A binder for this site had to cover a helical surface where nonpolar and aromatic side chains lie among charged and polar groups. Burying the first kind is generally favorable, while taking water away from the second carries a cost unless they gain new partners. The target was an RGS domain-containing protein from Hexacorallia, possibly a single domain of it.

Target sequence: METAKDNKYNPKPSREEVQEWGISFEKLLTSKTGVKIFHDFLKSQYSEENLLFWLAVEKLKKETDQATFKELAQSIYRDYLSAESPKEVSIDHKTRQHIEEVLEEPDQTVYDNAQRHVYYVMYQDCYPRFIVSNVFKALLISND

The starting design was a 64-residue minibinder with two helices: DDEELREFLREFLEKYVRLLERSDDDDDDDDDDDELEAFAKGYLAKYKELFRREYRRFMAELAQ

Predicted starting complex, target first:
């Protein structure tokens, strides 16, 4: 009877879940446990800002209160797109300028292009490096 | 996303798990570490090659 220690309070991913993360970046990013582990890896690589921005935009898109949506959209700009931010993500000038133009009355799509860009930046480099990292190797051969 | 890249990842992961399990069974681990490192380097090179093709398709779609 393994029910009392199984994943109720400190969920450990199954080997099947870990293997799915190795085939699908989307599966990694939609797993709460997977995101936490991937985030810790990115911190060790000094490159967490793209993930944090991506997640903040996902949270923004779930917000249904218009005043809260506007406030969150503006905080995302300040935290990730302002040149003075320690977590500034890299996006082209045209994309940044468009966001600035609509930020006073943002809609659901305000960050879509920027979010897609940082997704592909991570998918190109950080994700494949994660798959061959010691962290991911330990997960693949875990003896839970 | 790109089916070609996803299929490569499936094949890679199957081989990687087998290689890691072989390394776990063996008392003589030094050669296995070199093999794993070489395998990881080959993976990263091939991933980058396949991703360049996917990126070009992505940029072409954005231009529409």
């Amino acid at each position: 009877m393994e029910t009392a220690k199984d994943n109720k309070y400190n969920p450990k991913p199954s080997r099947e879940e870990v293997q799915e993360w190795g085939i699908s970046f989307e599966k990694l990013l939609t797993s709460k446990t997977g995101v936490k582990i991937f985030h810790d890896f990115l911190k060790s690589q000094y490159s967490e800002e793209n993930l944090l921005f991506w997640l903040a935009v996902e949270k923004l898109k779930k917000e249904t209160d218009q005043a809260t949506f506007k406030e969150l959209a503006q905080s995302i700009y300040r935290d990730y797109l302002s040149a003075e931010s320690p977590k500034e993500v890299s996006i082209d000038h045209k994309t940044r300028q468009h966001i600035e133009e609509v930020l006073e009355e943002p809609d659901q799509t305000v960050y879509d292009n920027a979010q897609r860009h940082v997704y592909y930046v991570m998918y190109q480099d950080c994700y494949p490096r994660f798959i061959v990292s010691n962290v991911f190797k330990a997960l693949l051969i875990s003896n839970d | 996303d790109d089916e070609e890249l996803r299929e490569f990842l499936r094949e890679f992961l199957e081989k990687y798990v087998r290689l890691l399990e072989r390394s776990d069974d063996d008392d003589d681990d030094d050669d296995d570490d070199d093999e794993l490192e070489a395998f990881a380097k080959g993976y990263l090179a091939k991933y980058k090659e396949l991703f360049r093709r996917e990126y070009r398709r992505f940029m072409a779609e954005l231009a529409q």

All structures and binding effects here are computed estimates, which experiments would have to confirm. Each trial made replacements in the working design, the best one so far, and was compared with it. Replaced residues always belong to the binder.

## Trial 1: L9→D, L44→D, E54→F

Binder L9 lay against target I23, L44 against target P128, R129 and V132, and E54 only grazed target Y120. Predicted affinity decreased sharply, and no reliable binding pose emerged. Putting carboxylates where leucines had met largely nonpolar surface was a likely cause, though no replacement was tested alone.

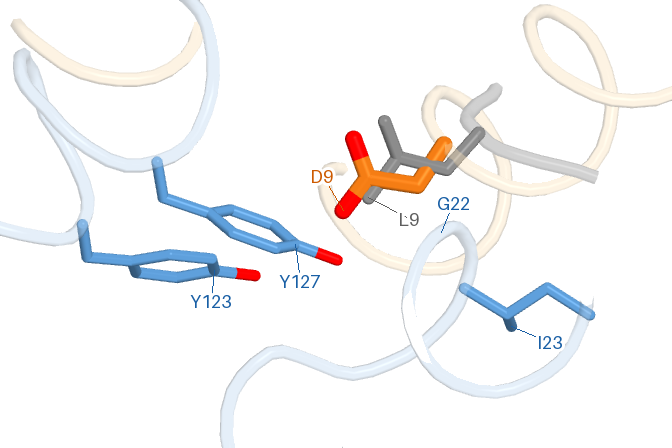
L9→D beside target G22, I23, Y123 and Y127, with the old side chain gray, the new one orange and target residues blue. The close-ups each come from a single predicted structure, whose polar contacts are dashed; the discussion ignores those that don't recur across predictions.

## Trial 2: Y47→R

In helix 2, Y47 hydrogen-bonded to the backbone of target Y123 and rested on target Y123, Q124 and P128. With arginine there, predicted affinity decreased. R47 bonded to target Y123 and the I23 backbone and touched target Y127, but binder L5, F12 and Y16 lost contacts. The new bonds apparently did not repay the lost packing.

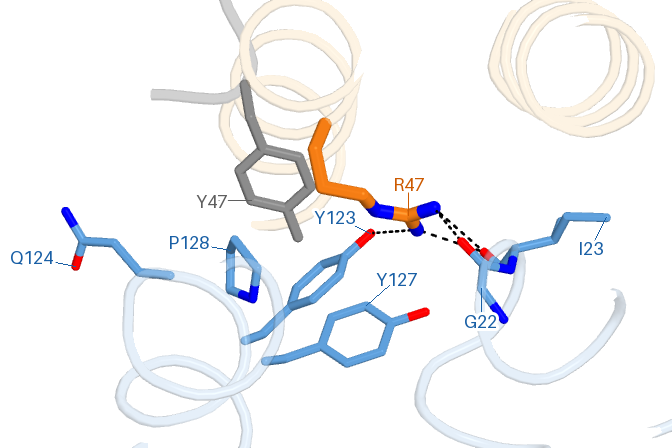
Y47→R among target I23, Y123, Q124, Y127 and P128.

## Trial 3: D1→S, L13→F, F58→L

Terminal D1 had no lasting partner, L13 met target Q19, G22 and L140, and F58 met target R116 and Y120. A large decrease in predicted affinity followed. S1 stayed free, F13 added target F136, and L58 kept only target Y120. The bulkier F13 may have displaced its neighbors, or L58 may have covered too little surface.

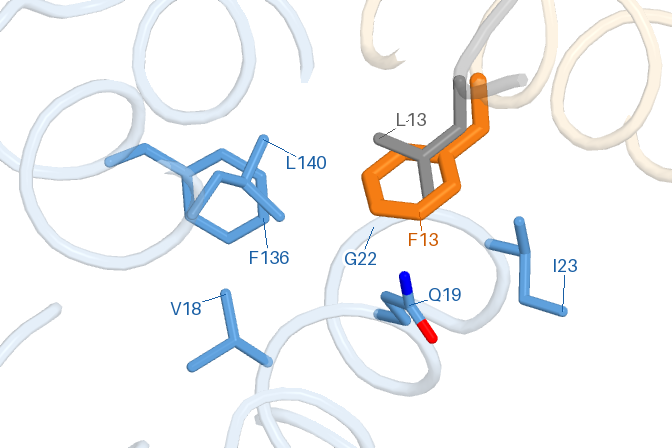
L13→F near target Q19, G22, F136 and L140.

## Trial 4: L5→P

L5, early in helix 1, sat against target Y123. Predicted affinity decreased steeply, and the binder could not be placed with confidence. Proline lacks the backbone NH used in helical hydrogen bonds, so it probably distorted this segment.

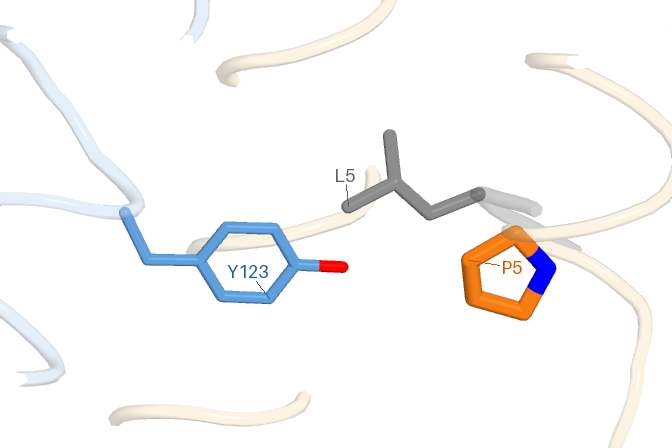
L5→P beside target Y123.

## Trial 5: K41→E

K41 in helix 2 made no steady contact with the target. Reversing its charge increased predicted affinity, and E41 entered the working design. It had no steady partner either, although binder Y55 now reached target Y120. The contacts offered no direct explanation; longer-range electrostatics was one possibility.

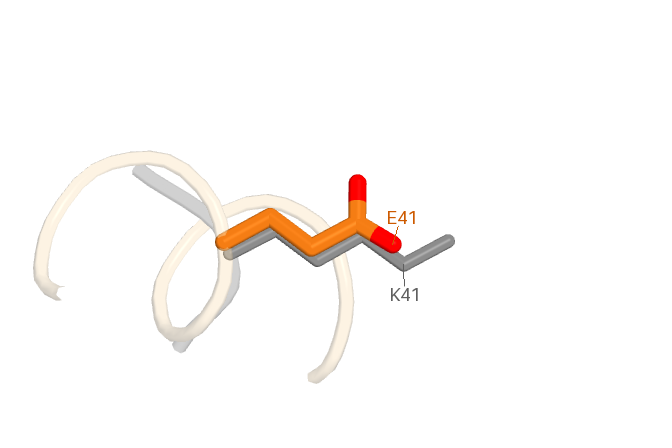
K41→E, with no target residue close enough to draw.

## Trial 6: L5→Q

Glutamine took the place of the leucine lying on target Y123. Predicted affinity decreased greatly. Q5 only brushed the ring, and new contacts from binder L62 and A63 to target N113 and K94 did not compensate. Glutamine suits helices, so the loss suggested a need for nonpolar packing here.

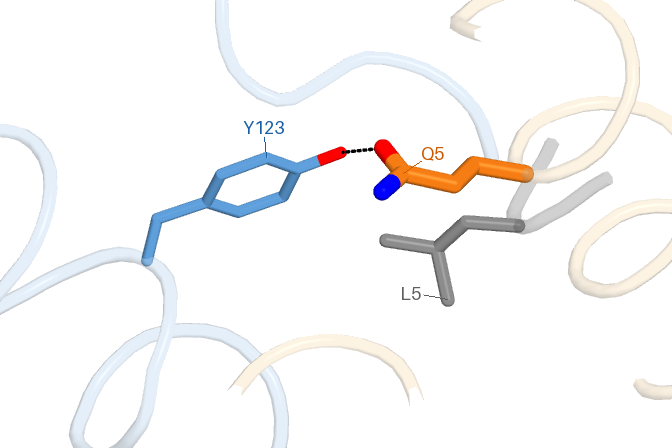
L5→Q next to target Y123.

## Trial 7: D1→M, L5→I, V17→I

D1 was unengaged, while in helix 1, L5 touched target Y123 and V17 touched target L140. Predicted affinity increased, and all three replacements were kept. M1 reached target Y120, I5 retained target Y123, and I17 added target Q19. Binder L9 also gained target Y127 and I131. Broader nonpolar coverage plausibly helped, but the credit belonged to the group.

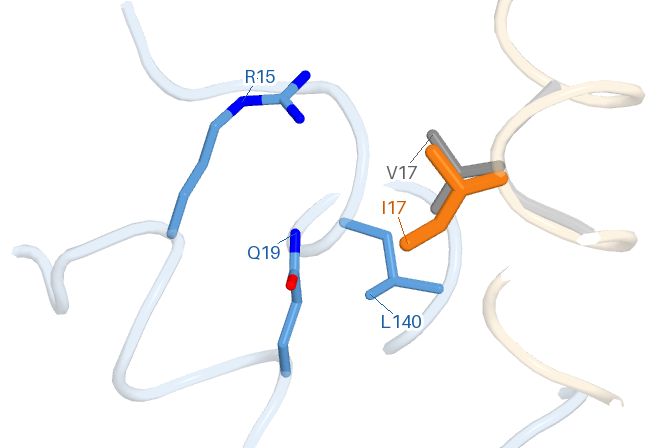
V17→I near target R15, Q19 and L140.

## Trial 8: E21→W, L44→F

E21 formed a salt bridge with target R15, and L44 fitted against target P128, R129 and V132. The pair brought a large decrease in predicted affinity, leaving no dependable pose. Tryptophan could not preserve the charge pair, and phenylalanine may have been too bulky; either could have been responsible.

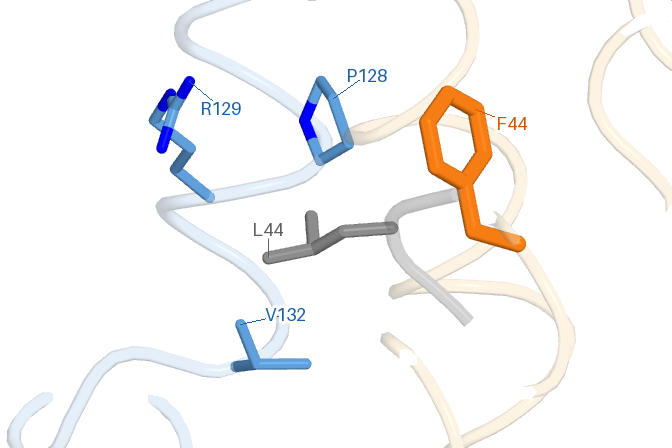
L44→F laid onto the earlier design's pose, beside target P128, R129 and V132.

## Trial 9: Y16→H, Y43→H, F58→W

Y16 covered target V132, K137 and L140. Y43 covered target P128, I131 and V132 and bonded to the P128 backbone, while F58 touched target Y120. Predicted affinity decreased markedly, and the binding arrangement became uncertain. Smaller, more polar histidines probably suited the patch around target V132 poorly, although the tryptophan may have contributed.

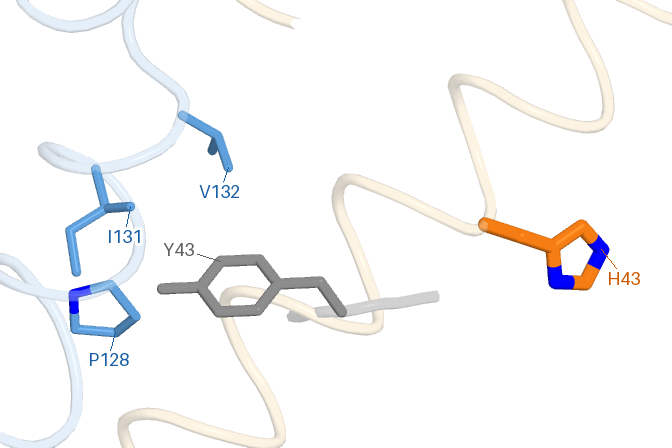
Y43→H laid onto the earlier design's pose, near target P128, I131 and V132.

## Trial 10: D2→H

At the start of helix 1, D2 hydrogen-bonded to target Y123. Predicted affinity was essentially unchanged, so D2 stayed. H2 bonded to both target Y120 and Y123 and leaned on the former. Extra contacts need not add stability, perhaps because exposed groups already bond well to water.

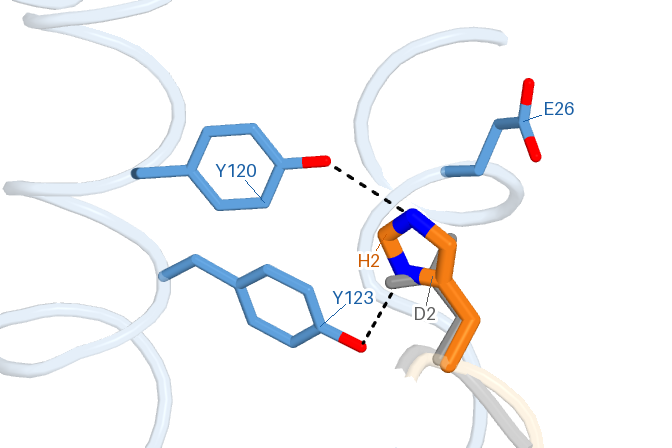
D2→H near target E26, Y120 and Y123.

## Trial 11: M1→H, R10→Y

M1 rested on target Y120, and R10 in helix 1 on target I23. These replacements decreased predicted affinity. Y10 still met target I23, but H1 had no steady partner and binder L9 lost target I131. Losing the methionine's packing was a plausible cause, though not an isolated one.

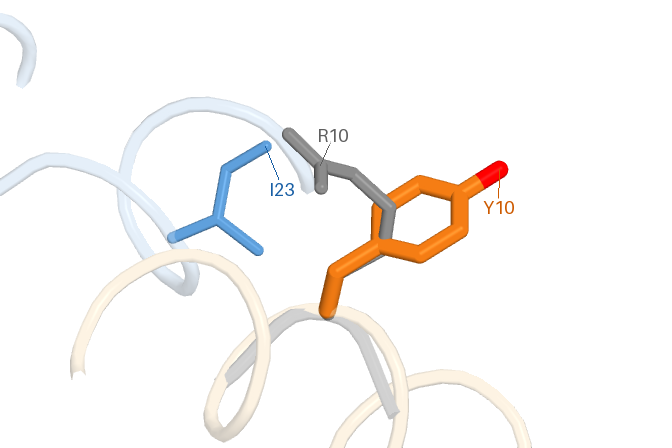
R10→Y beside target I23.

## Trial 12: Y47→L, F51→Y

Y47 bonded to the backbone of target Y123 and touched target Q124 and P128. One turn along, F51 lay on target Y123 and Q124. The decrease in predicted affinity was large, with no trustworthy pose. Leucine gave up both ring and hydrogen bond, and the hydroxyl added at position 51 may have been hard to accommodate.

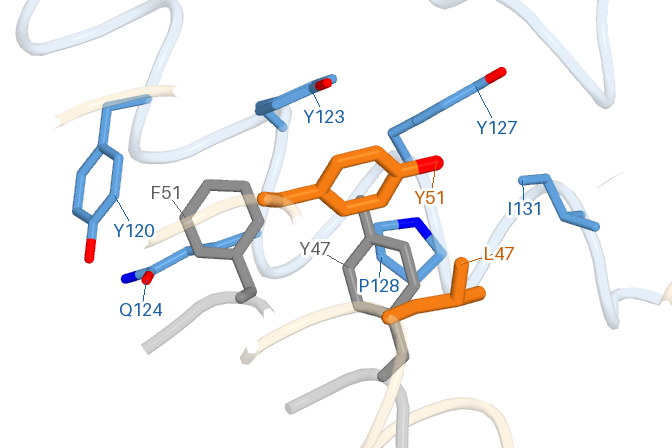
Y47→L and F51→Y among target Y120, Y123, Q124 and P128.

## Trial 13: I5→L, R6→E

I5 contacted target Y123, and its neighbor R6 lay along target I23 and S24. Predicted affinity decreased. L5 kept its partner, but E6 held only target I23, and binder L9 and F12 both lost target I131. Helix 1 may have shifted in response to the altered branching, the reversed charge or both.

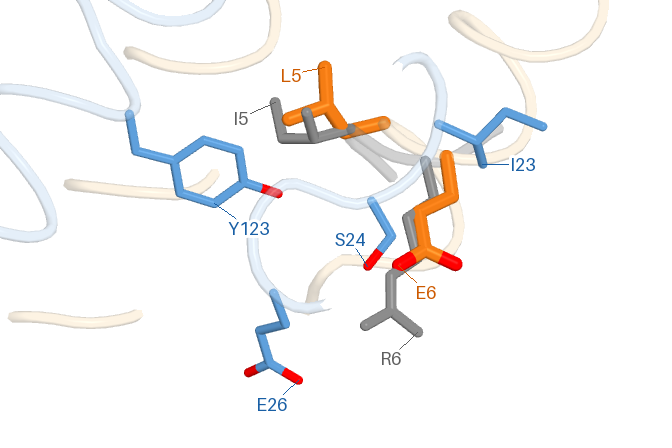
I5→L and R6→E near target I23, S24, E26 and Y123.

## Trial 14: L9→S, Y16→F, R52→H

L9 touched target I23, Y127 and I131, Y16 touched target V132, K137 and L140, and R52 skimmed target Q124. Predicted affinity held about level, and the working design was retained. S9 only grazed target G22 and I23, F16 kept target K137 and L140, and H52 was free. Leucine at position 9 thus seemed dispensable, unless the other replacements masked its loss.

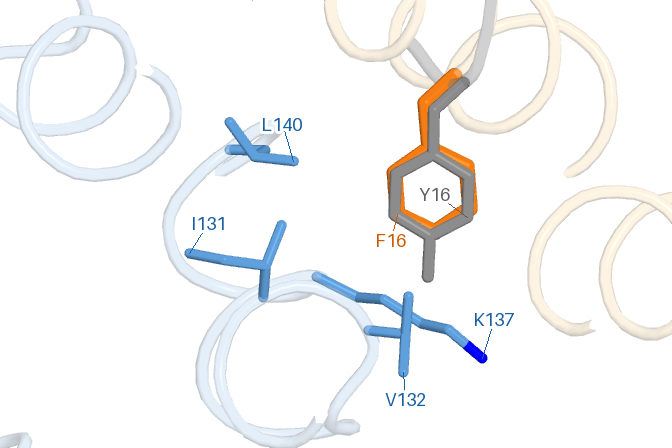
Y16→F near target I131, V132, K137 and L140.

## Trial 15: Y47→R

This replacement returned in the newer working design, where Y47 still bonded to the backbone of target Y123 and met target Q124 and P128. Predicted affinity decreased sharply. R47 preserved the backbone bond and touched target Y123, Y127 and P128, but binder D2, R6 and L9 lost contacts. As in trial 2, a flexible cation in place of the ring appeared to unsettle helix 1.

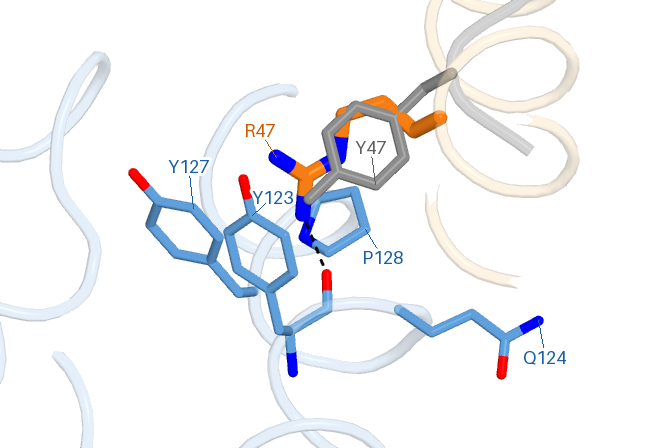
Y47→R beside target Y123, Q124, Y127 and P128.

## Trial 16: M1→F

M1 lay against target Y120 at the binder's tip. Predicted affinity decreased with phenylalanine. F1 touched the same residue, so the contacts did not explain the result; flexible methionine may simply have fitted more easily.

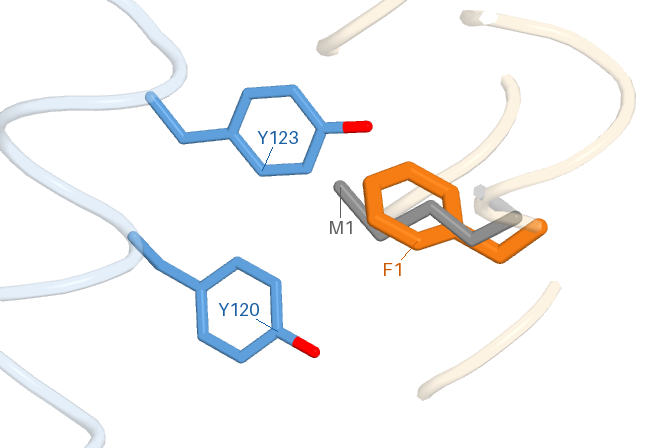
M1→F beside target Y120 and Y123.

## Trial 17: L9→N, Y16→F

In helix 1, L9 met target I23, Y127 and I131, and Y16 met target V132, K137 and L140. Predicted affinity increased, and both replacements were carried forward. N9 traded packing for a hydrogen bond to the backbone of target G22, while F16 kept the tyrosine's partners. Binder M1 gained target Y123, and binder Y43 lost its bond to the target backbone. F16 had also appeared in trial 14 without a net gain, which hinted at a role for N9, but neither replacement was isolated.

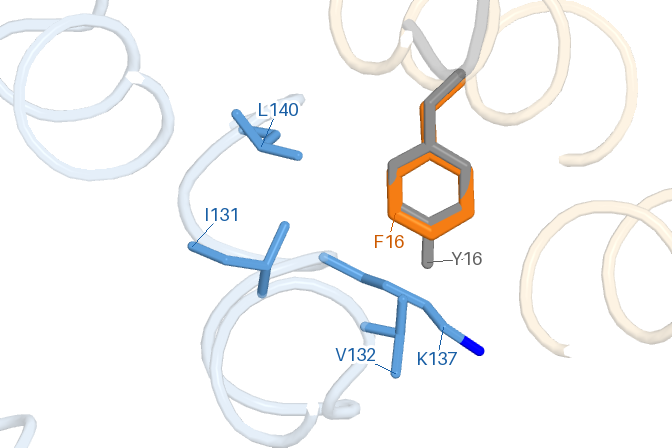
Y16→F among target I131, V132, K137 and L140.

## What the target favored

The design from trial 17 was the best overall, with a large increase in predicted affinity over the start and a confidently modelled interface. It carried D1→M, L5→I, L9→N, Y16→F, V17→I and K41→E.

Final sequence: MDEEIREFNREFLEKFIRLLERSDDDDDDDDDDDELEAFAEGYLAKYKELFRREYRRFMAELAQ

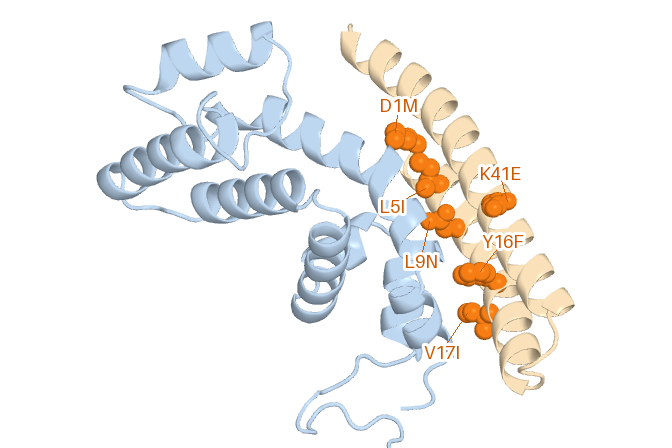
The final complex, with the target pale blue, the binder pale orange and side chains that differ from the start as orange spheres.

The predictions favored a broad nonpolar face. Binder F12, F16, Y43 and L44 surrounded target V132, while binder L13, F16, I17 and L20 covered target L140. Around target Y120, Y123 and Q124, they favored flexible methionine at binder position 1, an aliphatic side chain at 5, and the rings of Y47 and F51.

The favored polar residues mostly had specific partners: neutral N9 and Y47 bonded to the target backbone, and E21 paired with target R15. Glutamate was also preferred to lysine at binder position 41, without direct contact.

Single replacements argued against proline or glutamine at 5, arginine at 47 and phenylalanine at 1. Combined replacements warned, less specifically, against acids at 6, 9 and 44, histidines at 16 and 43, and bulky rings at 13, 21 and 44. Overall, the predictions favored well-fitted nonpolar side chains with a few matched polar groups, and extra contacts alone were no guarantee of higher predicted affinity.